Target: the anti-sigma factor antagonist from Streptomyces.

Target sequence: MAAEDAPVPEAAAGPEHGGPYVVRVSGDMDLDHAAELRATLAEALAQAPEGAEIIVDLRNSSFCDSSGLNTLLDARRQALQAGHVLRLAAPSHQLLRLLELTGSSGSFPLDAAVPG

Starting minibinder: MSLRELLERALEAVREEGVSPRLLRILINMVVSADALEEEPDPRRRRKYRRSALRGARLAREEIERRVSGLPPEVRELLARLVEEAYEQARRAR

Here is the predicted structure of the unmutated complex.
């Protein structure tokens, strides 16, 4: 099971009402796991309180390909339409390089770690 | 020249040609897998990235051949060089 590094949904409330809504992603964000990642992010959008920022915690996700990136970008678009800002926390060095290669460096607010 | 530098040159060249999003995705995935392999100490993750890079190279060759009539020769040569370099890097890495 863990050998596939599939994203595992885990919703967590922020430290206070109106604070950020944190969703943790584990495992690789790639073609094989794009559907699971999409479902995880869609659930976070559905669960996030109105007006909350959504933080995707990536400390346990060390690899992302263009399928994973597209899934994140789609989620960003959907979050914006729903009135949320989607932030990435603890992005891997590899993800940062992918963002540079694709011209997407400014697509997400980034945090070194989940605030709080 | 590094794979990242080759990829950047290739992406610039194909941007002007209107190449399919599929080819771009394949090339990017091939290179990021090969790059990850170079720096990954975990044998399990190395095997995964090696497999992904080699598969990406095969898919890229097929897609380039499918598009051959739509690409200038110098762009095809640059893409072929990128694919060959990524393939050889992944093959050697074990």
């Amino acid at each position: 099971m863990a050998a596939e590094d599939a994203p595992v949904p885990e919703a967590a409330a922020g430290p206070e009402h109106g604070g950020p809504y944190v969703v943790r992603v584990s495992g690789d964000m790639d073609l094989d796991h794009a559907a699971e990642l999409r479902a995880t992010l869609a659930e976070a959008l559905a669960q996030a309180p109105e007006g909350a920022e959504i933080i995707v915690d990536l400390r346990n996700s060390s690899f992302c390909d263009s399928s994973g990136l597209n899934t994140l970008l789609d989620a960003r678009r959907q979050a914006l339409q729903a009135g949320h800002v989607l932030r990435l926390a603890a992005p891997s060095h590899q993800l940062l390089r992918l963002l540079e290669l694709t011209g997407s460096s400014g697509s997400f607010p980034l945090d070194a770690a989940v605030p709080g | 020249m590094s794979l990242r530098e080759l990829l950047e040159r290739a992406l610039e060249a194909v941007r002007e040609e209107g190449v399919s999003p599929r080819l771009l995705r394949i090339l990017i995935n091939m290179v990021v897998s090969a790059d990850a392999l170079e720096e990954e100490p975990d044998p399990r993750r190395r095997r995964k990235y090696r497999r992904s890079a080699l598969r990406g190279a095969r898919l890229a060759r097929e897609e380039i051949e499918r598009r051959v009539s739509g690409l200038p020769p110098e762009v095809r040569e640059l893409l072929a060089r990128l694919v060959e370099e990524a393939y050889e890097q992944a093959r050697r890495a074990r």

All structures and outcomes here were computed; none was measured.

## Variant 1

With binder Glu8 to Arg, Asn29 to Ser and Ala36 to Phe, the predicted interaction with the target benefited. Ala36 had rested against target Phe63, whereas the larger Phe36 lay across target His93, Gln94 and Arg97. Ser29 kept the hydrogen bond to the backbone of target Ser66 but not to its side chain, and position 8 left target Leu101.

The pose shifted, bringing binder Arg25 against target Leu69, Asn70 and Leu73, while binder Glu39 lost its salt bridge to target Arg97. The new packing may have outweighed the losses. This variant became the parent.

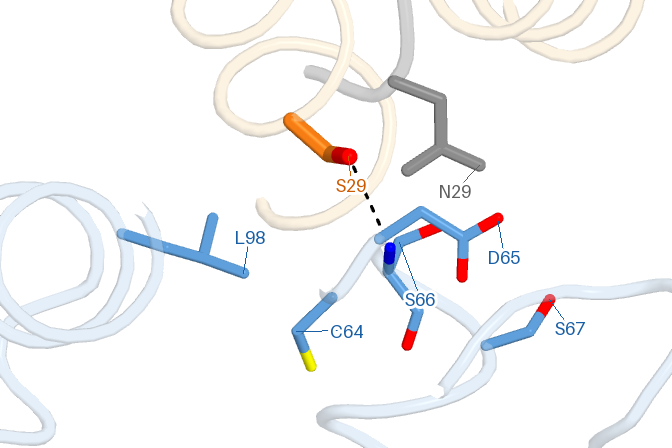
Binder Asn29 to Ser near target Asp65 and Ser66, with the old side chain gray, the new one orange and target residues blue. These views use one predicted model apiece and draw its polar contacts as dashes; a bond that most other predictions lack is treated as absent in the text.

## Variant 2

Checked binder Arg4 to Glu and Ile28 to Ala in silico; it looked like a large upgrade. Arg4 had placed a positive charge beside target Arg97, and Glu4 turned that likely repulsion into a salt bridge while staying against target Leu101. Ala28 kept contact with target Leu101 but gave up Thr102, which binder Leu24 picked up. Charge pairing and reduced crowding could both have helped. Both mutations were carried forward.

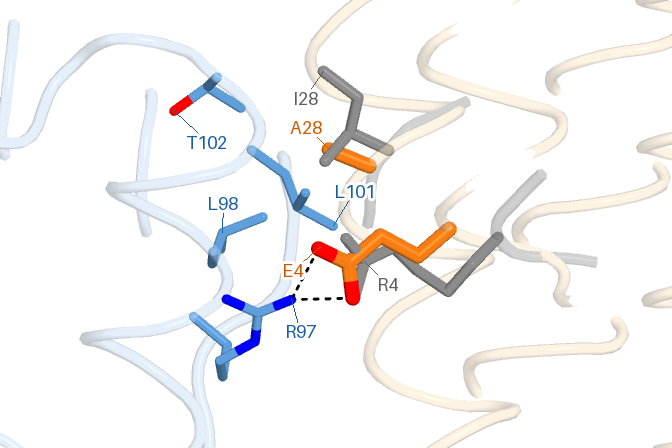
Binder Ile28 to Ala and Arg4 to Glu, with target Arg97, Leu101 and Thr102.

## Variant 3

With binder Val31 to Phe and Arg55 to Asn, the modelled complex seemed about as tightly bound as the parent. Phe31 settled against target Leu101, which valine had only grazed, and binder Arg15 hydrogen-bonded to that leucine's backbone. However, binder Ala28 lost the same leucine, and Asn55 dropped the salt bridge to target Asp32. Gains and losses may have cancelled, and the parent stayed.

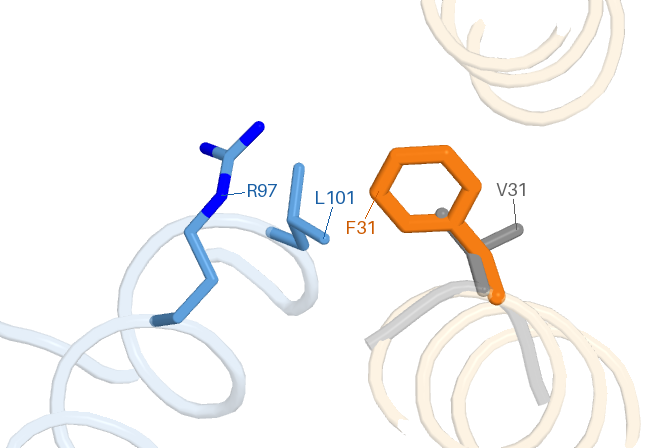
Binder Val31 to Phe, with target Arg97 and Leu101.

## Variant 4

On reverting binder Ala28 to Ile, Ser29 to Asn and Phe36 to Ala, the predicted interaction suffered. Position 36 left target His93, Gln94 and Arg97 for Phe63, the pose shifted, and binder Arg25 lost target Leu69 and Asn70. Asn29 recovered its hydrogen bond to the side chain of target Ser66, apparently too little to offset the lost packing. The reversions were discarded.

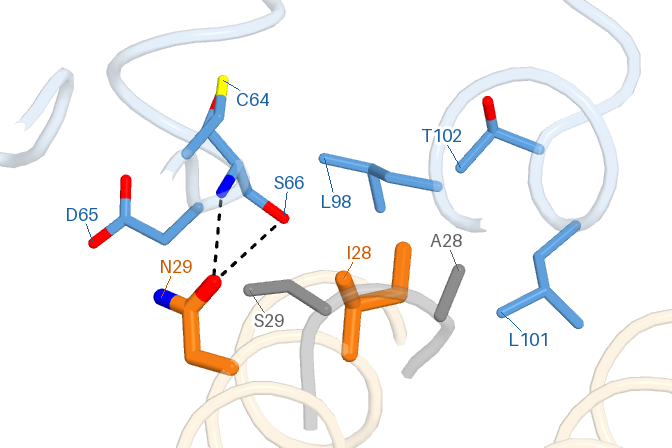
Binder Ser29 to Asn and Ala28 to Ile, with target Asp65, Ser66 and Leu101.

## Variant 5

Binder Arg22 to Glu with Ile26 to Leu looked like an upgrade in silico. Arg22 had made no lasting target contact, and Glu22 only brushed target Asn70; position 26 skimmed target Ser66 before and after. Binder Val32 gained hydrophobic contact with target Leu98, while binder Leu24 lost target Thr102. These small changes did not clearly explain the gain. This variant became the parent.

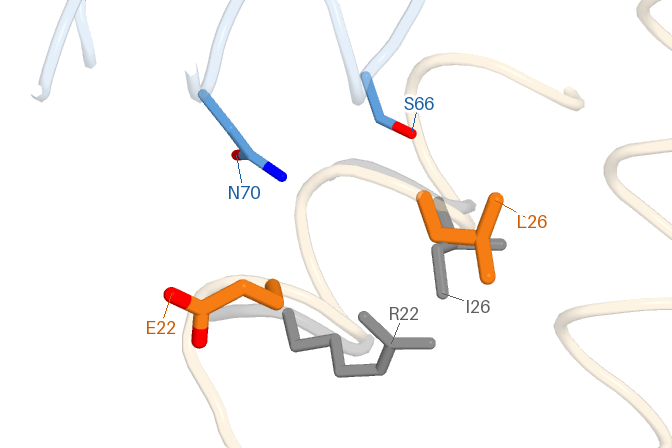
Binder Ile26 to Leu and Arg22 to Glu, with target Ser66 and Asn70.

## Variant 6

With binder Glu4 to Pro, Ser29 to Glu and Leu59 to Thr, the modelled complex seemed far more loosely bound. Pro4 lost the salt bridge to target Arg97 and the contact with Leu101. Glu29 hydrogen-bonded to target Ser66 but set a negative charge beside target Asp65. Thr59 lost a faint contact with target Leu31, and binder Arg55 let go of target Leu31 and Asp32. Poorer charge matching probably contributed. The parent was kept.

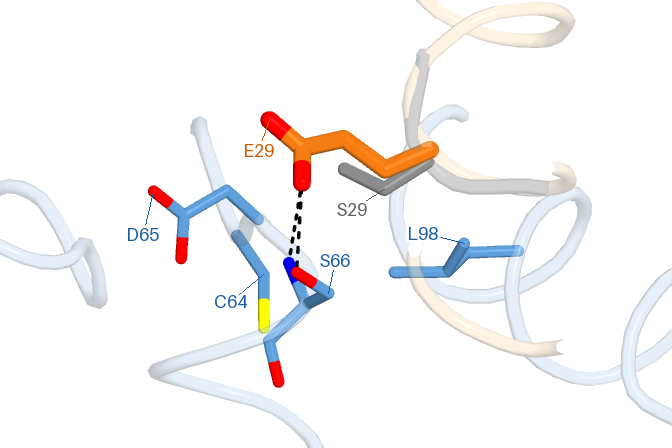
Binder Ser29 to Glu, with target Asp65, Ser66 and Leu98.

## Variant 7

After binder Leu26 to Lys and Ala28 to Asn, the predicted interaction suffered greatly. Position 26 still only grazed target Ser66. Unlike alanine, Asn28 pressed against target Leu101 and Thr102, hydrogen-bonding to the Leu101 backbone. Meanwhile binder Leu7 lost target Leu101, and binder Phe36 lost target His93. Extra bulk at position 28 may have disturbed the surrounding fit. Neither mutation was kept.

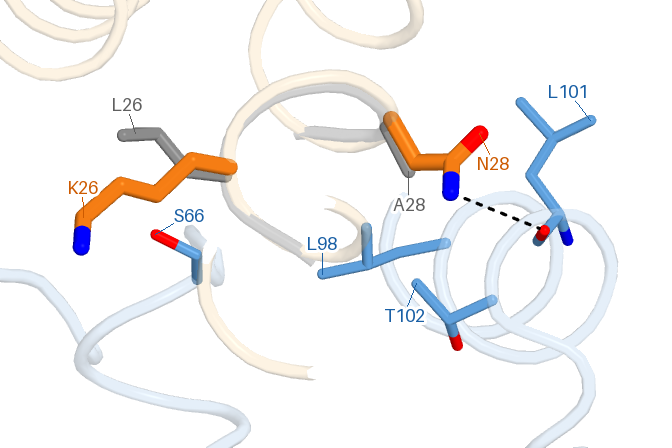
Binder Ala28 to Asn and Leu26 to Lys, with target Ser66, Leu101 and Thr102.

## Variant 8

Checked binder Ser29 to Arg and Leu59 to Met in silico; it looked like a large downgrade. No reliable pose emerged, so new contacts could not be read. Ser29 had sat closely against target Asp65 and Ser66, where arginine may be too long to fit despite its complementary charge. Leu59 had only skimmed target Leu31. The parent stayed.

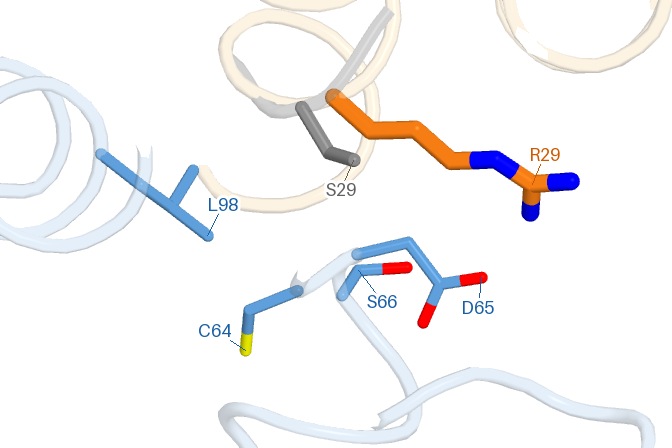
Binder Ser29 to Arg, with target Cys64, Asp65 and Ser66.

## Variant 9

With binder Ser33 to Gln, Phe36 to Glu and Lys48 to Arg, the modelled complex seemed more loosely bound. Glu36 and binder Asp35 formed salt bridges to target Arg97, but position 36 lost target His93. Arg48 kept the salt bridge to target Asp28 and lost the one to Asp30, while Gln33 made fuller contact with target Phe63. The added charge pairs may have been a poor substitute for aromatic packing. The variant was dropped.

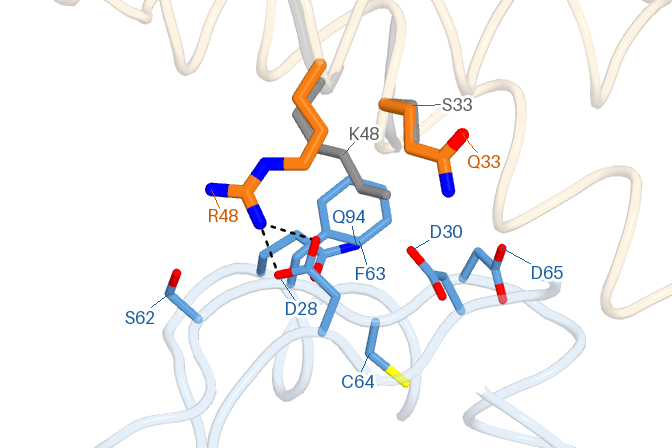
Binder Lys48 to Arg and Ser33 to Gln, with target Asp28, Asp30 and Phe63.

## Variant 10

Binder Ser33 to Gln with Arg45 to Lys left the predicted interaction essentially unaffected. Gln33 again leaned on target Phe63, and Lys45, like the arginine, only just reached target Ser62. Glutamine thus appeared tolerated, pointing to position 36 or 48 for the previous variant's loss. The parent was retained.

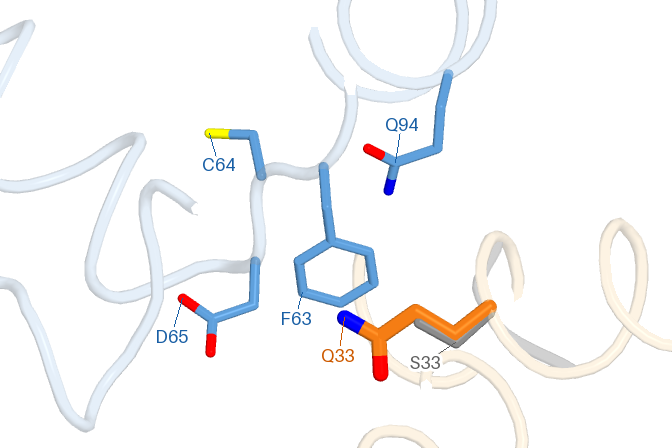
Binder Ser33 to Gln, with target Phe63, Asp65 and Gln94.

## Variant 11

Checked binder Arg51 to Asn and Arg55 to Met in silico; it looked like a wash. Both arginines had formed salt bridges to target Asp32, Arg55 had also touched target Leu31, and neither replacement held a steady contact. Those bridges apparently added little, perhaps because water competes well for charges on a loop. The parent stayed.

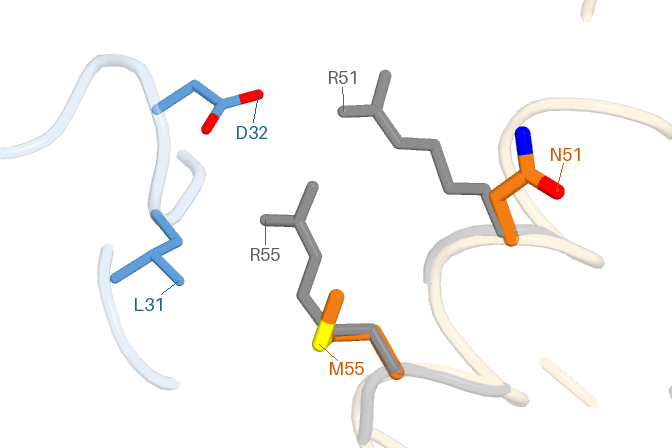
Binder Arg55 to Met and Arg51 to Asn, with target Leu31 and Asp32.

## Variant 12

With binder Ala28 to Ile and Ser52 to Pro, the modelled complex seemed more loosely bound. Ile28 made fuller contact with target Leu101 and Thr102, but as with Asn28, binder Leu7 lost target Leu101 and binder Phe36 lost target His93. Pro52 stayed against target Phe63, although proline lacks a backbone hydrogen-bond donor and may have strained the binder's third helix. Both mutations were discarded.

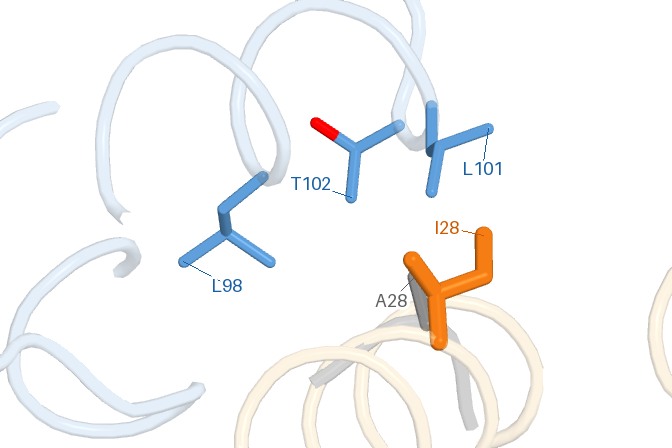
Binder Ala28 to Ile, with target Leu98, Leu101 and Thr102.

## Variant 13

After binder Arg25 to Asn and Ser29 to Gly, the predicted interaction suffered. The shorter Asn25 still hydrogen-bonded to target Asn70 but no longer reached Leu73. Gly29 lost target Asp65 and Ser66, and binder Lys48 lost its salt bridge to target Asp30. Reduced contact and glycine's weak helix preference were both plausible causes. The parent was kept.

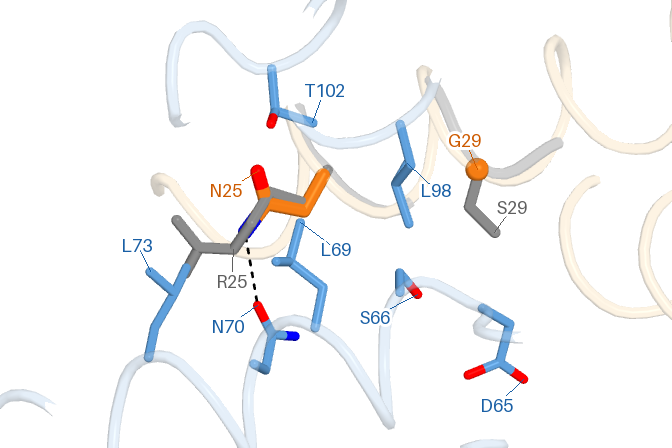
Binder Arg25 to Asn and Ser29 to Gly, with target Ser66, Asn70 and Leu73.

## Variant 14

Binder Ser29 to Arg with Phe36 to Gln looked like a severe downgrade in silico. The binder could not be placed reliably on the target. Arg29 was shared with variant 8, supporting the idea of crowding near target Asp65 and Ser66, though removing the ring at position 36 may also have hurt. Neither mutation was carried forward.

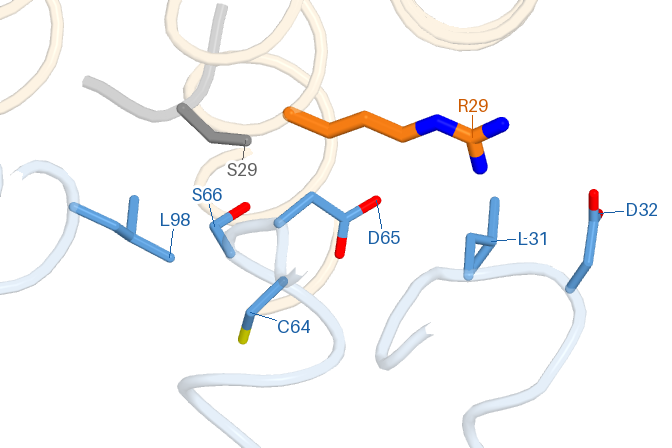
Binder Ser29 to Arg, with target Asp65, Ser66 and Leu98.

## Variant 15

With binder Glu22 to Leu and Arg45 to Asp, the modelled complex seemed less tightly bound. Leu22 brushed target Asn70 as glutamate had. Asp45 lost a faint contact with target Ser62, and nearby binder Lys48 lost its salt bridge to target Asp30. A negative charge may be unwelcome near that acidic loop, though position 22 could also have mattered. The parent stayed.

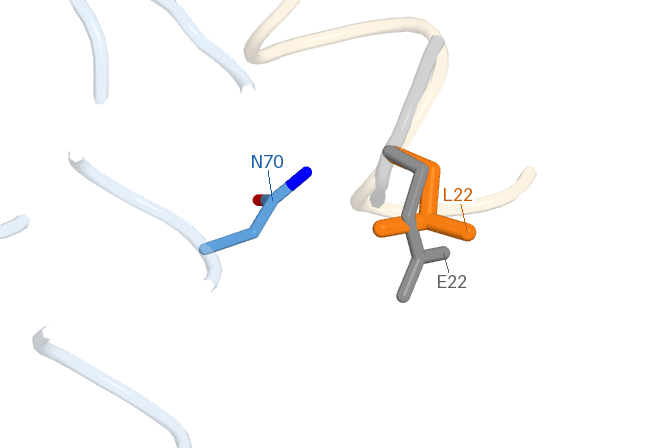
Binder Glu22 to Leu, with target Asn70.

## Variant 16

With binder Glu4 to Asp, Ser29 to Arg and Phe36 to Tyr, the predicted interaction suffered badly. There was again no trustworthy pose. Asp4 preserved the charge and Tyr36 the aromatic ring, leaving Arg29 the likeliest cause, but the two conservative mutations could not be judged separately. The variant was dropped.

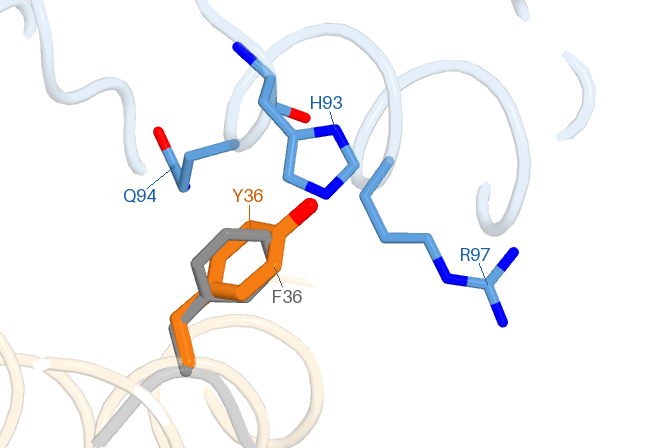
Binder Phe36 to Tyr, with the variant laid onto the parent's pose beside target His93, Gln94 and Arg97.

## Variant 17

Checked binder Leu26 to Gly, Ala28 to Ile and Glu88 to Asp in silico; it looked like a downgrade. Ile28 again pressed against target Leu101 and Thr102, while binder Leu7 lost that leucine and binder Val32 lost target Arg97. Gly26 still grazed target Ser66, and position 88 had no steady target contact either way. Crowding at 28 or a helix loosened by glycine could account for the result. The parent was retained.

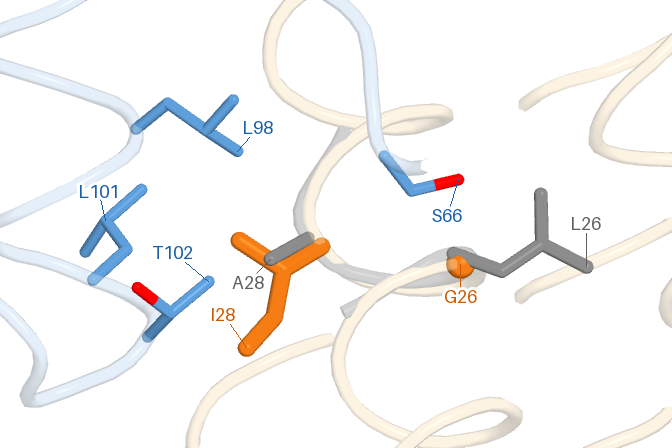
Binder Ala28 to Ile and Leu26 to Gly, with target Ser66, Leu101 and Thr102.

## Final design

Variant 5 was the overall best, predicted to bind far better than the start. It carried Arg4 to Glu, Glu8 to Arg, Arg22 to Glu, Ile26 to Leu, Ile28 to Ala, Asn29 to Ser and Ala36 to Phe.

Final sequence: MSLEELLRRALEAVREEGVSPELLRLLASMVVSADFLEEEPDPRRRRKYRRSALRGARLAREEIERRVSGLPPEVRELLARLVEEAYEQARRAR

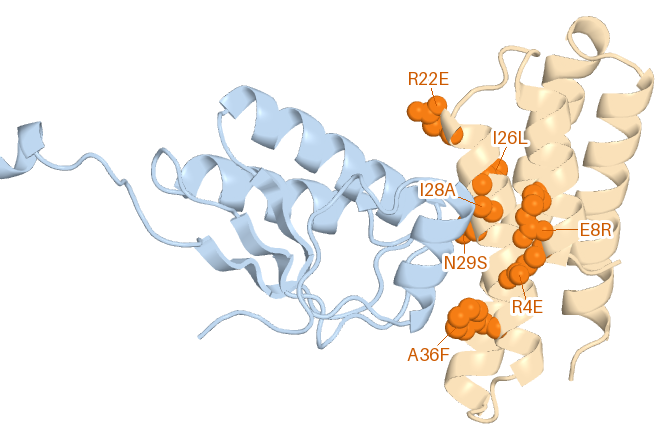
The final complex, with the target pale blue, the binder pale orange and side chains that differ from the start as orange spheres.

## What the predictions favored

No mutation was tested alone, so each preference is an inference. Along the binder's second helix, the predictions favored a long Arg25 against target Leu69, Asn70 and Leu73, a small Ala28 facing target Leu101, and a small, polar Ser29 at target Asp65 and Ser66. Hydrophobic Val32 and aromatic Phe36 continued that face over target His93, Gln94, Arg97 and Leu98.

On the flanks, they favored an acidic binder Glu4 opposite target Arg97, with binder Leu7 against target Leu101, and a basic binder Lys48 at target Asp28 and Asp30. Binder Tyr49 and Ser52 covered target Phe63, while the salt bridges to target Asp32 appeared dispensable.

The predictions argued most strongly against arginine at binder position 29. Designs also fared worse with glutamate or glycine there, larger residues at 28, no ring at 36, aspartate at 45, or proline or glycine introduced into the interface helices.